# Reading an antibody interface on a cyclophilin-like domain

The target is a cyclophilin-like domain-containing protein. Its site combines strands bearing aromatic and acidic side chains with neighbouring loops, and the binder is an antibody Fv made of VH and VL chains.

Target sequence: MQDIRQIRILCQETEIIYTLNDSQAATELYNQLPLEVPVENFSHNEKIFYPLESLDTSDAPLASGGSGILAYYAPWQDVVLFYDDFQANSALFALGTCTAGETEIAALHGTIRIEKVVE

Starting design: VH: EVQLLESGGGLVQPGGSLRLSCAASGFTVSSYTMSWVRQAPGKGLEWVSSIMSDSGRIYYADSVKGRFTISRDNSKNTLYLQMNSLRAEDTAVYYCARVYSEGVTGPHYYDVWGQGTTVTVSS VL: QAVLTQPASLSASPGASASLTCTLRSGISVGDNDIYWYQQKPGSPPQYLLRYDSDSDKQQGSGVPSRFSGSKDASANAGILLISGLQSEDEADYYCMILHNRRFVFGGGTKLTVL

Structure prediction before any mutation:
Amino acid sequence: MQDIRQIRILCQETEIIYTLNDSQAATELYNQLPLEVPVENFSHNEKIFYPLESLDTSDAPLASGGSGILAYYAPWQDVVLFYDDFQANSALFALGTCTAGETEIAALHGTIRIEKVVE
Amino acid sequence: EVQLLESGGGLVQPGGSLRLSCAASGFTVSSYTMSWVRQAPGKGLEWVSSIMSDSGRIYYADSVKGRFTISRDNSKNTLYLQMNSLRAEDTAVYYCARVYSEGVTGPHYYDVWGQGTTVTVSS
Amino acid sequence: QAVLTQPASLSASPGASASLTCTLRSGISVGDNDIYWYQQKPGSPPQYLLRYDSDSDKQQGSGVPSRFSGSKDASANAGILLISGLQSEDEADYYCMILHNRRFVFGGGTKLTVL
């Protein structure tokens, strides 16, 4: 059984939980936590933030799906929290999926705190 | 109807400075990622700098970092490139170019180019 | 060591096909990158032609004839611009581009001669 790694996104009273996949990129994001970073909205479907260090995508699966996908866009080195449908592409890698608070992603704003969820 | 017009090129001595301007019409410059791309005589295209549409993040090619500054003035709908400490290898036609994109994660390509302005760095 | 490598020149006859390659540096996979192509005629700025990621994720630039197409050769780690039915007006410089490390990275360009 693989270990389950979760992260939480905190903004005021909002909490969103993602379960990370086992890729090196997801591991490197996890190891940078905690983070306090601005979140930006882009288009009709993306909340983005920039991790402190770029992520190694060599073993990461391509992102697919829609709302609730946590992804990494390698060309700009940003983490994407999708809250609507998106177009897959070969530079967009999956980091994990939302397991709680998905309907709150679109309301994220300002500075967010990102932490490990420790059992 | 969408147009970019560069100006401010000229002849300058090594170590000198120039400010290039790129006047945009038919769109709002702050709504797009904008780049400067140069081409030395008889050579290929070289990306110089970009100012991103999201947070306004700015990136430079290593060859110009510390010497060139990209900026924009939204009240004049104009992109600028301040070039200091100019060197002979900075001699080129400088293009202003607009990036088409669909969000941060979609395609990013130059859909509109200006005609270019020529910078010659020579003693 | 260049991120993108293109042959300096290529010649082909009118009506024939030209296959222009854009090879990515070791450590950068063509499979992970959109490949963008631009055409530049003498005295003019470049013009966007097309991008290719896969057969289901590609895009032709506005007004670009369907005889221009993109593909990838994974074994060569290269993007490919195919121009079929060559016309004299296709004589130009062709540049590939990728997005890499927050940069727009161009290849060195290929001069295509139609004769």

Binder residues carry a VH or VL label and are numbered sequentially along each chain. Every complex here is a model, and every binding outcome is predicted from it rather than measured. Each step is compared with the baseline, the best design so far.

## CDR-H3 and the VL contacts

VH G103 only grazes target F42, S43 and E46, while VL L99 rests against target P75 and W76. What happens when VH G103A and VL L99A are made together?

Predicted affinity is far lower, and no reliable model of the complex emerges. Shortening the leucine may remove useful hydrophobic contact, but this step cannot separate the changes.

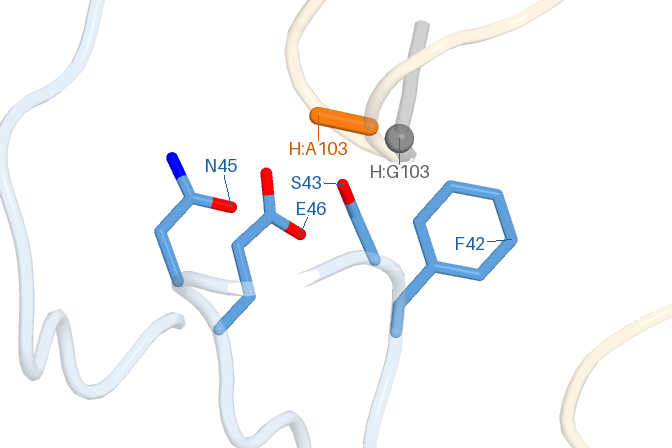
VH G103A beside target F42, S43, N45 and E46, with the old side chain gray, the new one orange and target residues blue. The close-ups each come from a single predicted structure, whose polar contacts are dashed; a bond that most other predictions lack is treated as absent in the text.

VH V104 lies against target F42 and W76, and its backbone bonds to E46. VH T105 nestles among target Y73, V80 and L92, hydrogen-bonding to E46 and, through its backbone, to N89. How does VH V104S with VH T105L fare?

The pair underperforms badly in silico and cannot be placed on the target with confidence. Serine offers less nonpolar surface, and leucine is bulkier than threonine and lacks its hydroxyl, so either could be responsible.

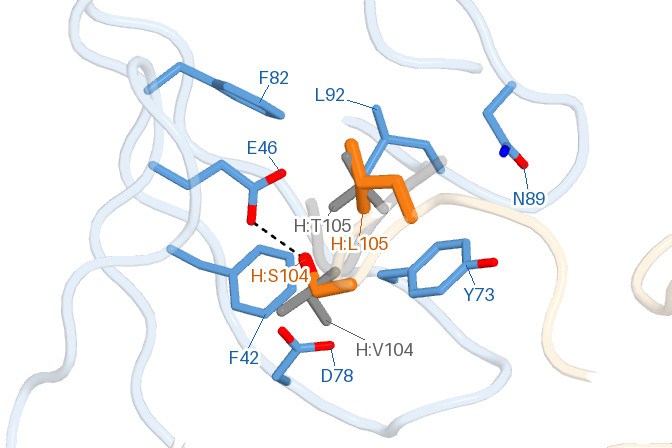
VH V104S and T105L among target F42, E46, Y73, N89 and L92.

In CDR-L2, VL D53 hydrogen-bonds to the backbone and side chain of target S90. What does VL D53E do, with the same charge on a longer side chain?

It is predicted to be very harmful. There is no dependable structure to inspect, but the extra methylene may carry the carboxylate past the spot where it can engage S90.

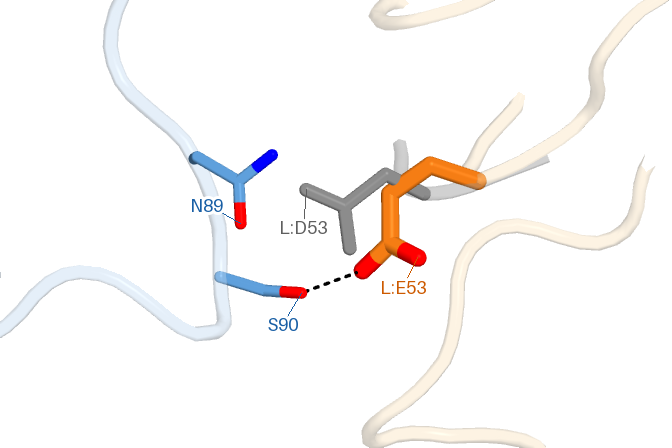
VL D53E next to target N89 and S90.

Return to VH T105, bonded to target E46 beside the ring of Y73. How does an aromatic side chain with its own hydroxyl, VH T105Y, compare?

It comes out far behind in the prediction, with no convincing bound arrangement. Tyrosine is probably too large for the space, and its hydroxyl sits much farther from the backbone. The starting design remains the baseline.

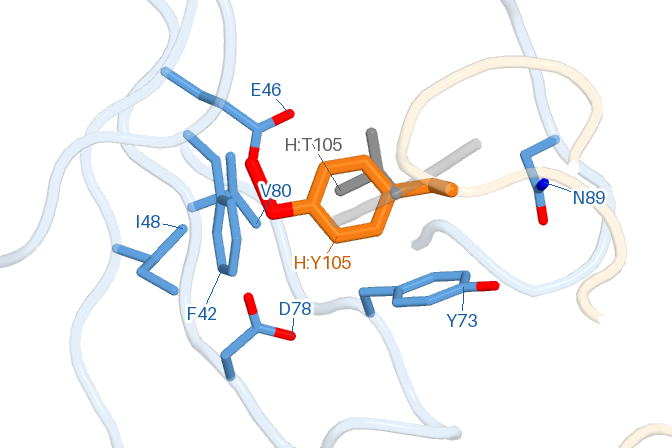
VH T105Y with target F42, E46, I48, Y73, D78 and V80.

## CDR-H2 and the target's S90 loop

VH M52 leans on target W76. What follows when VH M52K puts a positive charge here?

Predicted affinity is much higher, and this variant becomes the baseline. Lysine keeps the W76 contact and adds a hydrogen bond to target Y50, so its hydrocarbon stem plausibly stands in for methionine while its amine finds a polar partner. Nearby, VH Y59 meets W76, VH V104 trades target F42 and W76 for E46 and Y73, and VH T105 loses its side-chain bond to E46.

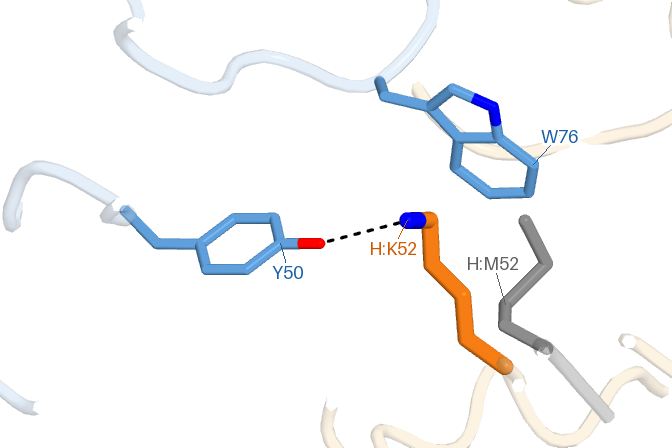
VH M52K beside target Y50 and W76.

VL D53 still holds target S90 by backbone and side chain. What if it becomes small and neutral, through VL D53S?

The variant is expected to be a far weaker binder. Serine bonds to the S90 side chain but lets go of its backbone. Together with the glutamate result, this suggests that the position needs a carboxylate at aspartate's particular reach.

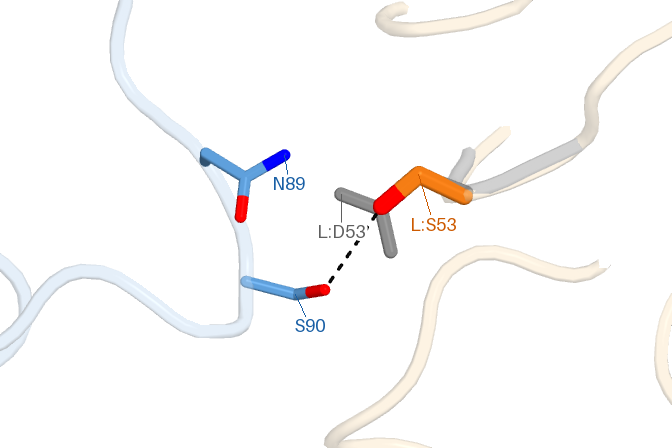
VL D53S beside target N89 and S90.

VH S53 brushes target F42, and VH D54 contacts F42 and I48 while bonding to Y50. VH G103 skims target F42, S43 and E46, as VL D32 does S90, A91 and F93. Where do VH S53Q, D54N and G103L, together with VL D32N, leave the design?

It outperforms the baseline in silico, and all four changes carry forward. VH Q53 now rests on target F42, VL N32 bonds to the S90 backbone, and VH R57 forms a salt bridge with target E40. VH N54 keeps only a faint touch on F42, and VH L103 makes little contact. The gains presumably outweigh the losses, though no single change can take the credit.

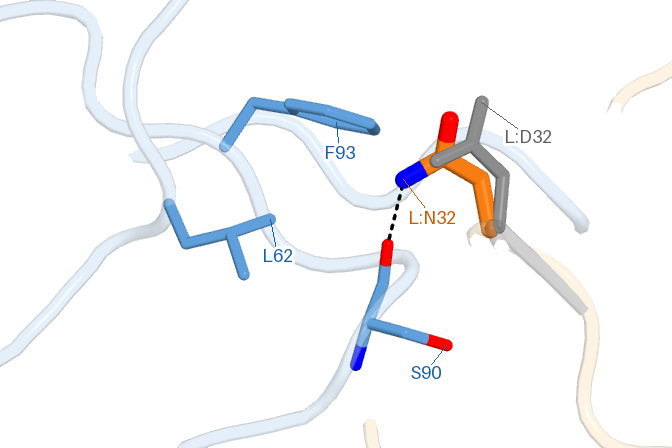
VL D32N near target L62, S90 and F93.

VL N32 now bonds to the backbone of target S90, with F93 close by. How does the nonpolar VL N32I perform?

Predicted affinity is lower. Isoleucine does reach F93, but its side chain cannot hydrogen-bond, and neighbouring VL G31 also loses its backbone bond to S90. Polar attachment to this loop seems worth more here than the added hydrophobic contact.

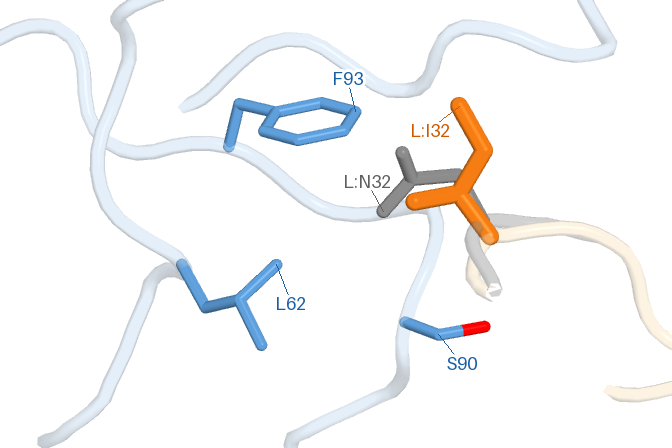
VL N32I with target L62, S90 and F93.

## Around target Y73 and W76

VH Q53 touches target F42, VH Y59 and VL F104 both meet W76, and VH T105 sits against E46, Y73 and L92, bonding to E46 and N89. What comes of combining VH Q53Y, Y59M and T105N with VL F104I?

The combination falls far behind in the prediction. The binder shifts on the target, and VL I104 has no lasting contact, although VH Y53 and M59 keep their positions' partners. VH N105 bonds to target E46 and D78 but lacks threonine's backbone bonds. A displaced CDR-H3 and poorer cover of W76 are both plausible causes.

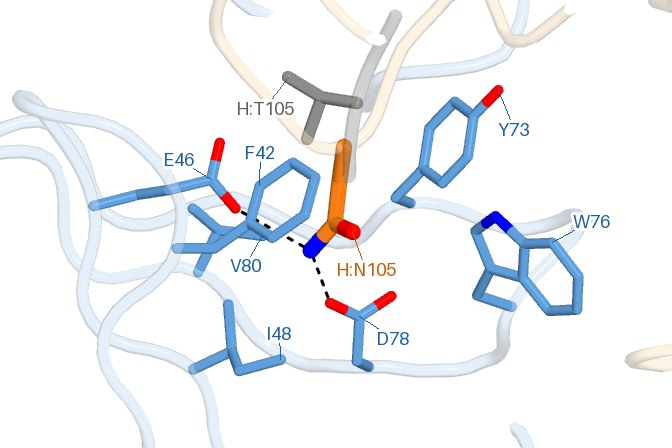
VH T105N among target E46, Y73, W76, D78 and V80.

In CDR-L3, VL R102 lies along target W76 and Q77, bonding to Q77 and to the backbones of P75 and W76. What does the shorter, uncharged VL R102N do?

It is predicted to be harmless but no improvement, so arginine stays. Asparagine preserves the backbone pairing with P75, the W76 contact and the Q77 bond. Arginine's length and charge therefore appear dispensable.

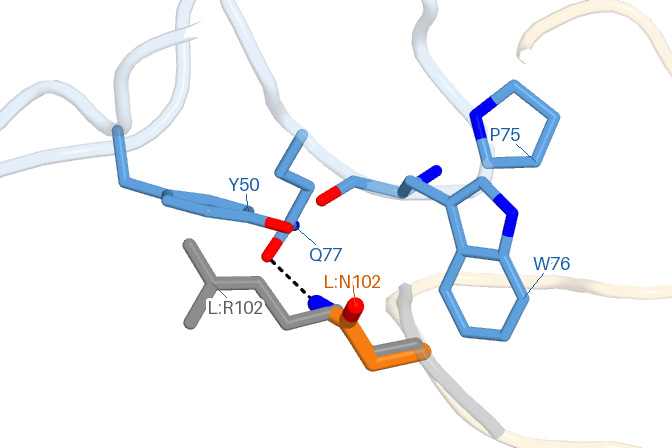
VL R102N beside target Y50, P75, W76 and Q77.

VH T105 bonds to target E46 and N89 while touching E46, Y73 and L92, and VL N32 bonds to the S90 backbone. What if both are trimmed, with VH T105S and VL N32G?

A weaker binder is expected. Serine keeps threonine's hydrogen bonds but fits less closely against E46, and VH V104 loses its backbone bond to that residue. VL G32 merely skims target S90 and A91. The cost could come from the missing methyl group, the missing amide or both.

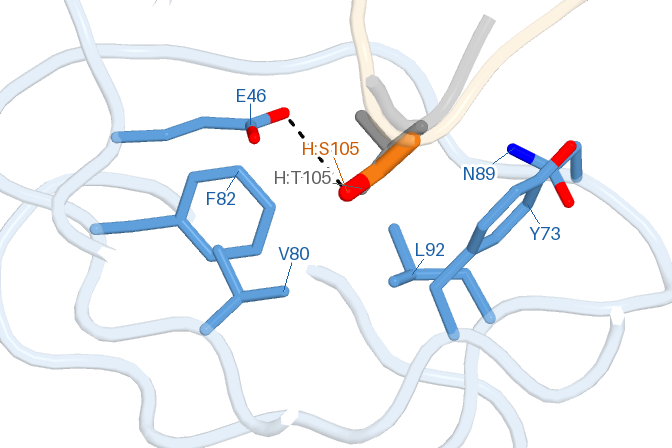
VH T105S with target E46, Y73, V80, F82, N89 and L92.

## CDR-H3 and its neighbouring loops

VH L103 makes only glancing contact with target F42, S43, N45 and E46, and VL D34 hardly reaches S90. How does the design respond to VH L103G with VL D34I?

It comes out ahead in the prediction and becomes the baseline. VL I34 settles against target N89, while the restored glycine still touches little. Elsewhere, VH T105 reaches target F82, VL D53 fits against S90 and VH S55 bonds to E40. Isoleucine's added surface or glycine's flexibility may improve the fit, but their shares are unknown.

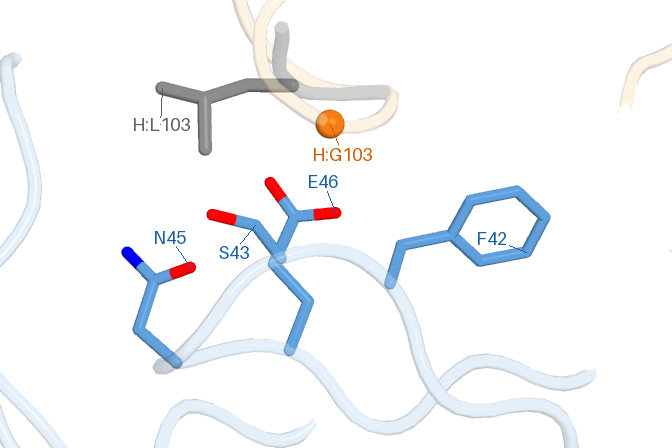
VH L103G near target F42, S43, N45 and E46.

VH H108 sits against target Y73 and W76 and hydrogen-bonds to the latter, while VL D53 clasps target S90. What is the effect of VH H108A with VL D53S?

Predicted affinity drops steeply. Alanine makes no persistent contact, and serine holds S90 only through its own backbone. A new bond from VL K72 to S90 comes with lost bonds at VH K52, VH S55 and VL G31. Since VL D53S was very costly alone, the histidine's importance remains uncertain.

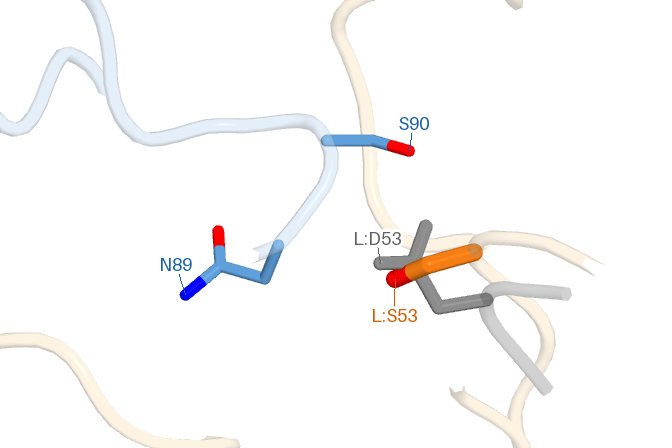
VL D53S with target N89 and S90.

VH V104 contacts target F42 and W76, with its backbone bonded to E46. How does VH V104P, similar in size and also nonpolar, compare?

It underperforms in silico. Proline touches F42 and E46, but the W76 contact goes, as do the backbone bonds to E46 from this position and from VH T105. Proline has no backbone NH and restricts loop shape, which likely explains the loss.

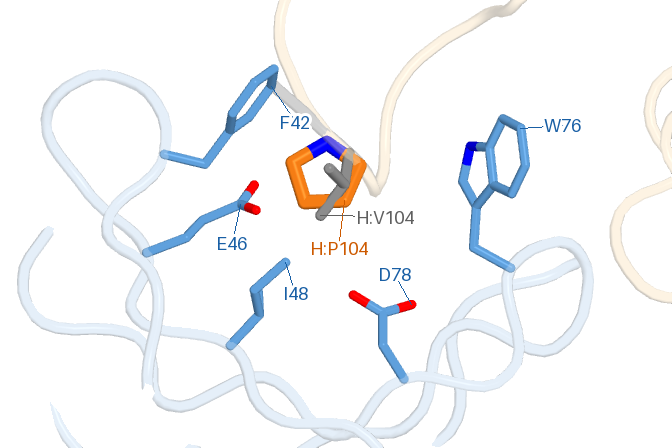
VH V104P among target F42, E46, I48, W76 and D78.

VH N54 lightly touches target N41 and F42, and VL H100 just reaches P75. VH H108 engages target Y73 and W76, while VL R102 spans P75 to Q77. What results from VH N54G and H108N with VL H100R and R102Q?

The prediction is about level, and the baseline stays. VH N108 retains the hydrogen bond to W76, and VL Q102 keeps the backbone pairing with P75 and contact with W76 and Q77. VH G54 and VL R100 offer little contact, like their predecessors. Preserving the main polar links may be why so much change is tolerated.

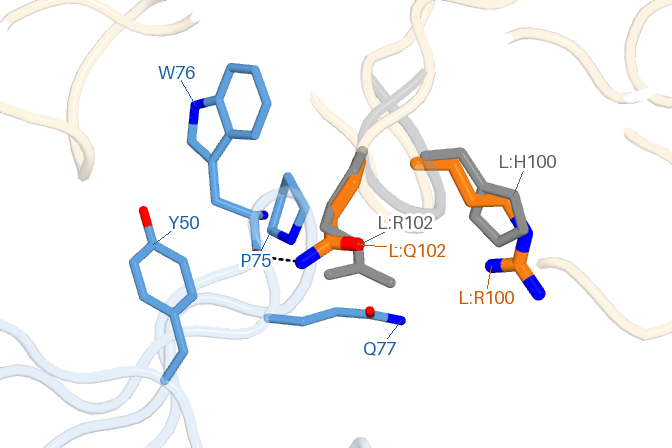
VL R102Q and H100R near target Y50, P75, W76 and Q77.

VH T105 is now surrounded by target E46, Y73, V80, F82 and L92, with bonds to E46 and N89. What does a flexible hydrophobic side chain, VH T105M, do here?

It is predicted to be strongly harmful. Methionine still touches E46 and Y73 and keeps the backbone bond to N89, but loses the E46 bonds and the contacts with V80, F82 and L92. The pocket appears to favor threonine's compact, branched shape and hydroxyl.

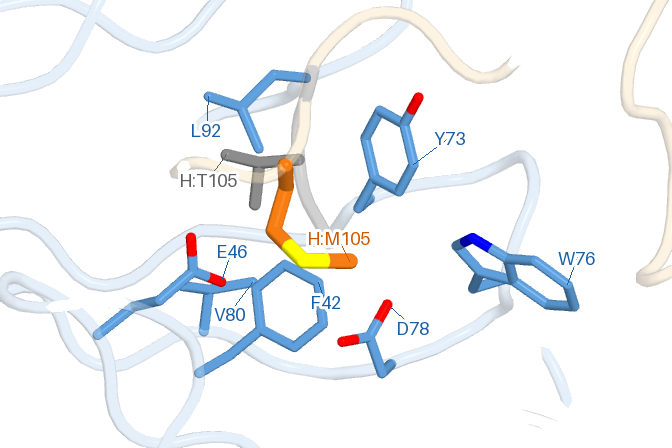
VH T105M with target E46, Y73, W76, V80 and L92.

## The whole interface

The best design in the series carries VH M52K, S53Q and D54N with VL D32N and D34I. Its interface is modelled with confidence, and its predicted affinity is far higher than the starting design's.

Final design: VH: EVQLLESGGGLVQPGGSLRLSCAASGFTVSSYTMSWVRQAPGKGLEWVSSIKQNSGRIYYADSVKGRFTISRDNSKNTLYLQMNSLRAEDTAVYYCARVYSEGVTGPHYYDVWGQGTTVTVSS VL: QAVLTQPASLSASPGASASLTCTLRSGISVGNNIIYWYQQKPGSPPQYLLRYDSDSDKQQGSGVPSRFSGSKDASANAGILLISGLQSEDEADYYCMILHNRRFVFGGGTKLTVL

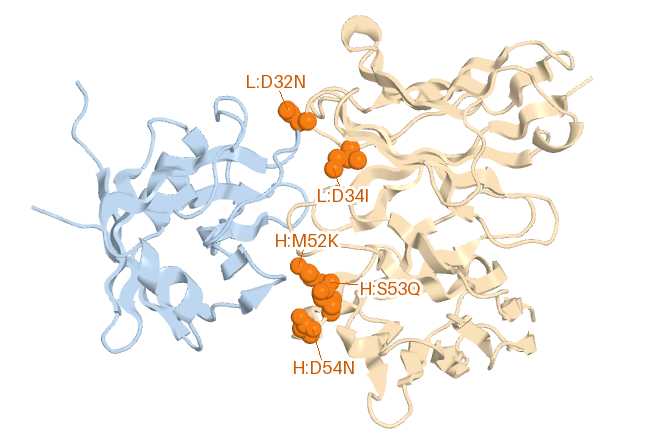
The final complex, with the target pale blue, the binder pale orange and side chains that differ from the start as orange spheres.

What, then, does this target want? The predictions favor threonine at VH 105, fitted among target E46, Y73, V80, F82 and L92, with valine at VH 104 leaving the backbone free to bond to E46. At VH 52 they favor lysine, which lies on target W76 and reaches Y50, and is the only change predicted to help when made alone. VH Y59, VH H108, VL L99 and VL F104 complete the surroundings of W76, though none is tested singly.

Along the target's S90 loop, the predictions favor aspartate at VL 53 and a hydrogen-bonding amide at VL 32. Isoleucine at VL 34 against target N89 and glutamine at VH 53 against F42 have support only from combined changes. VL 102 accepts shorter polar side chains.

The changes to avoid, by these predictions, are bulk at VH 105, proline at VH 104, isoleucine at VL 32, and a longer acid or a small neutral residue at VL 53.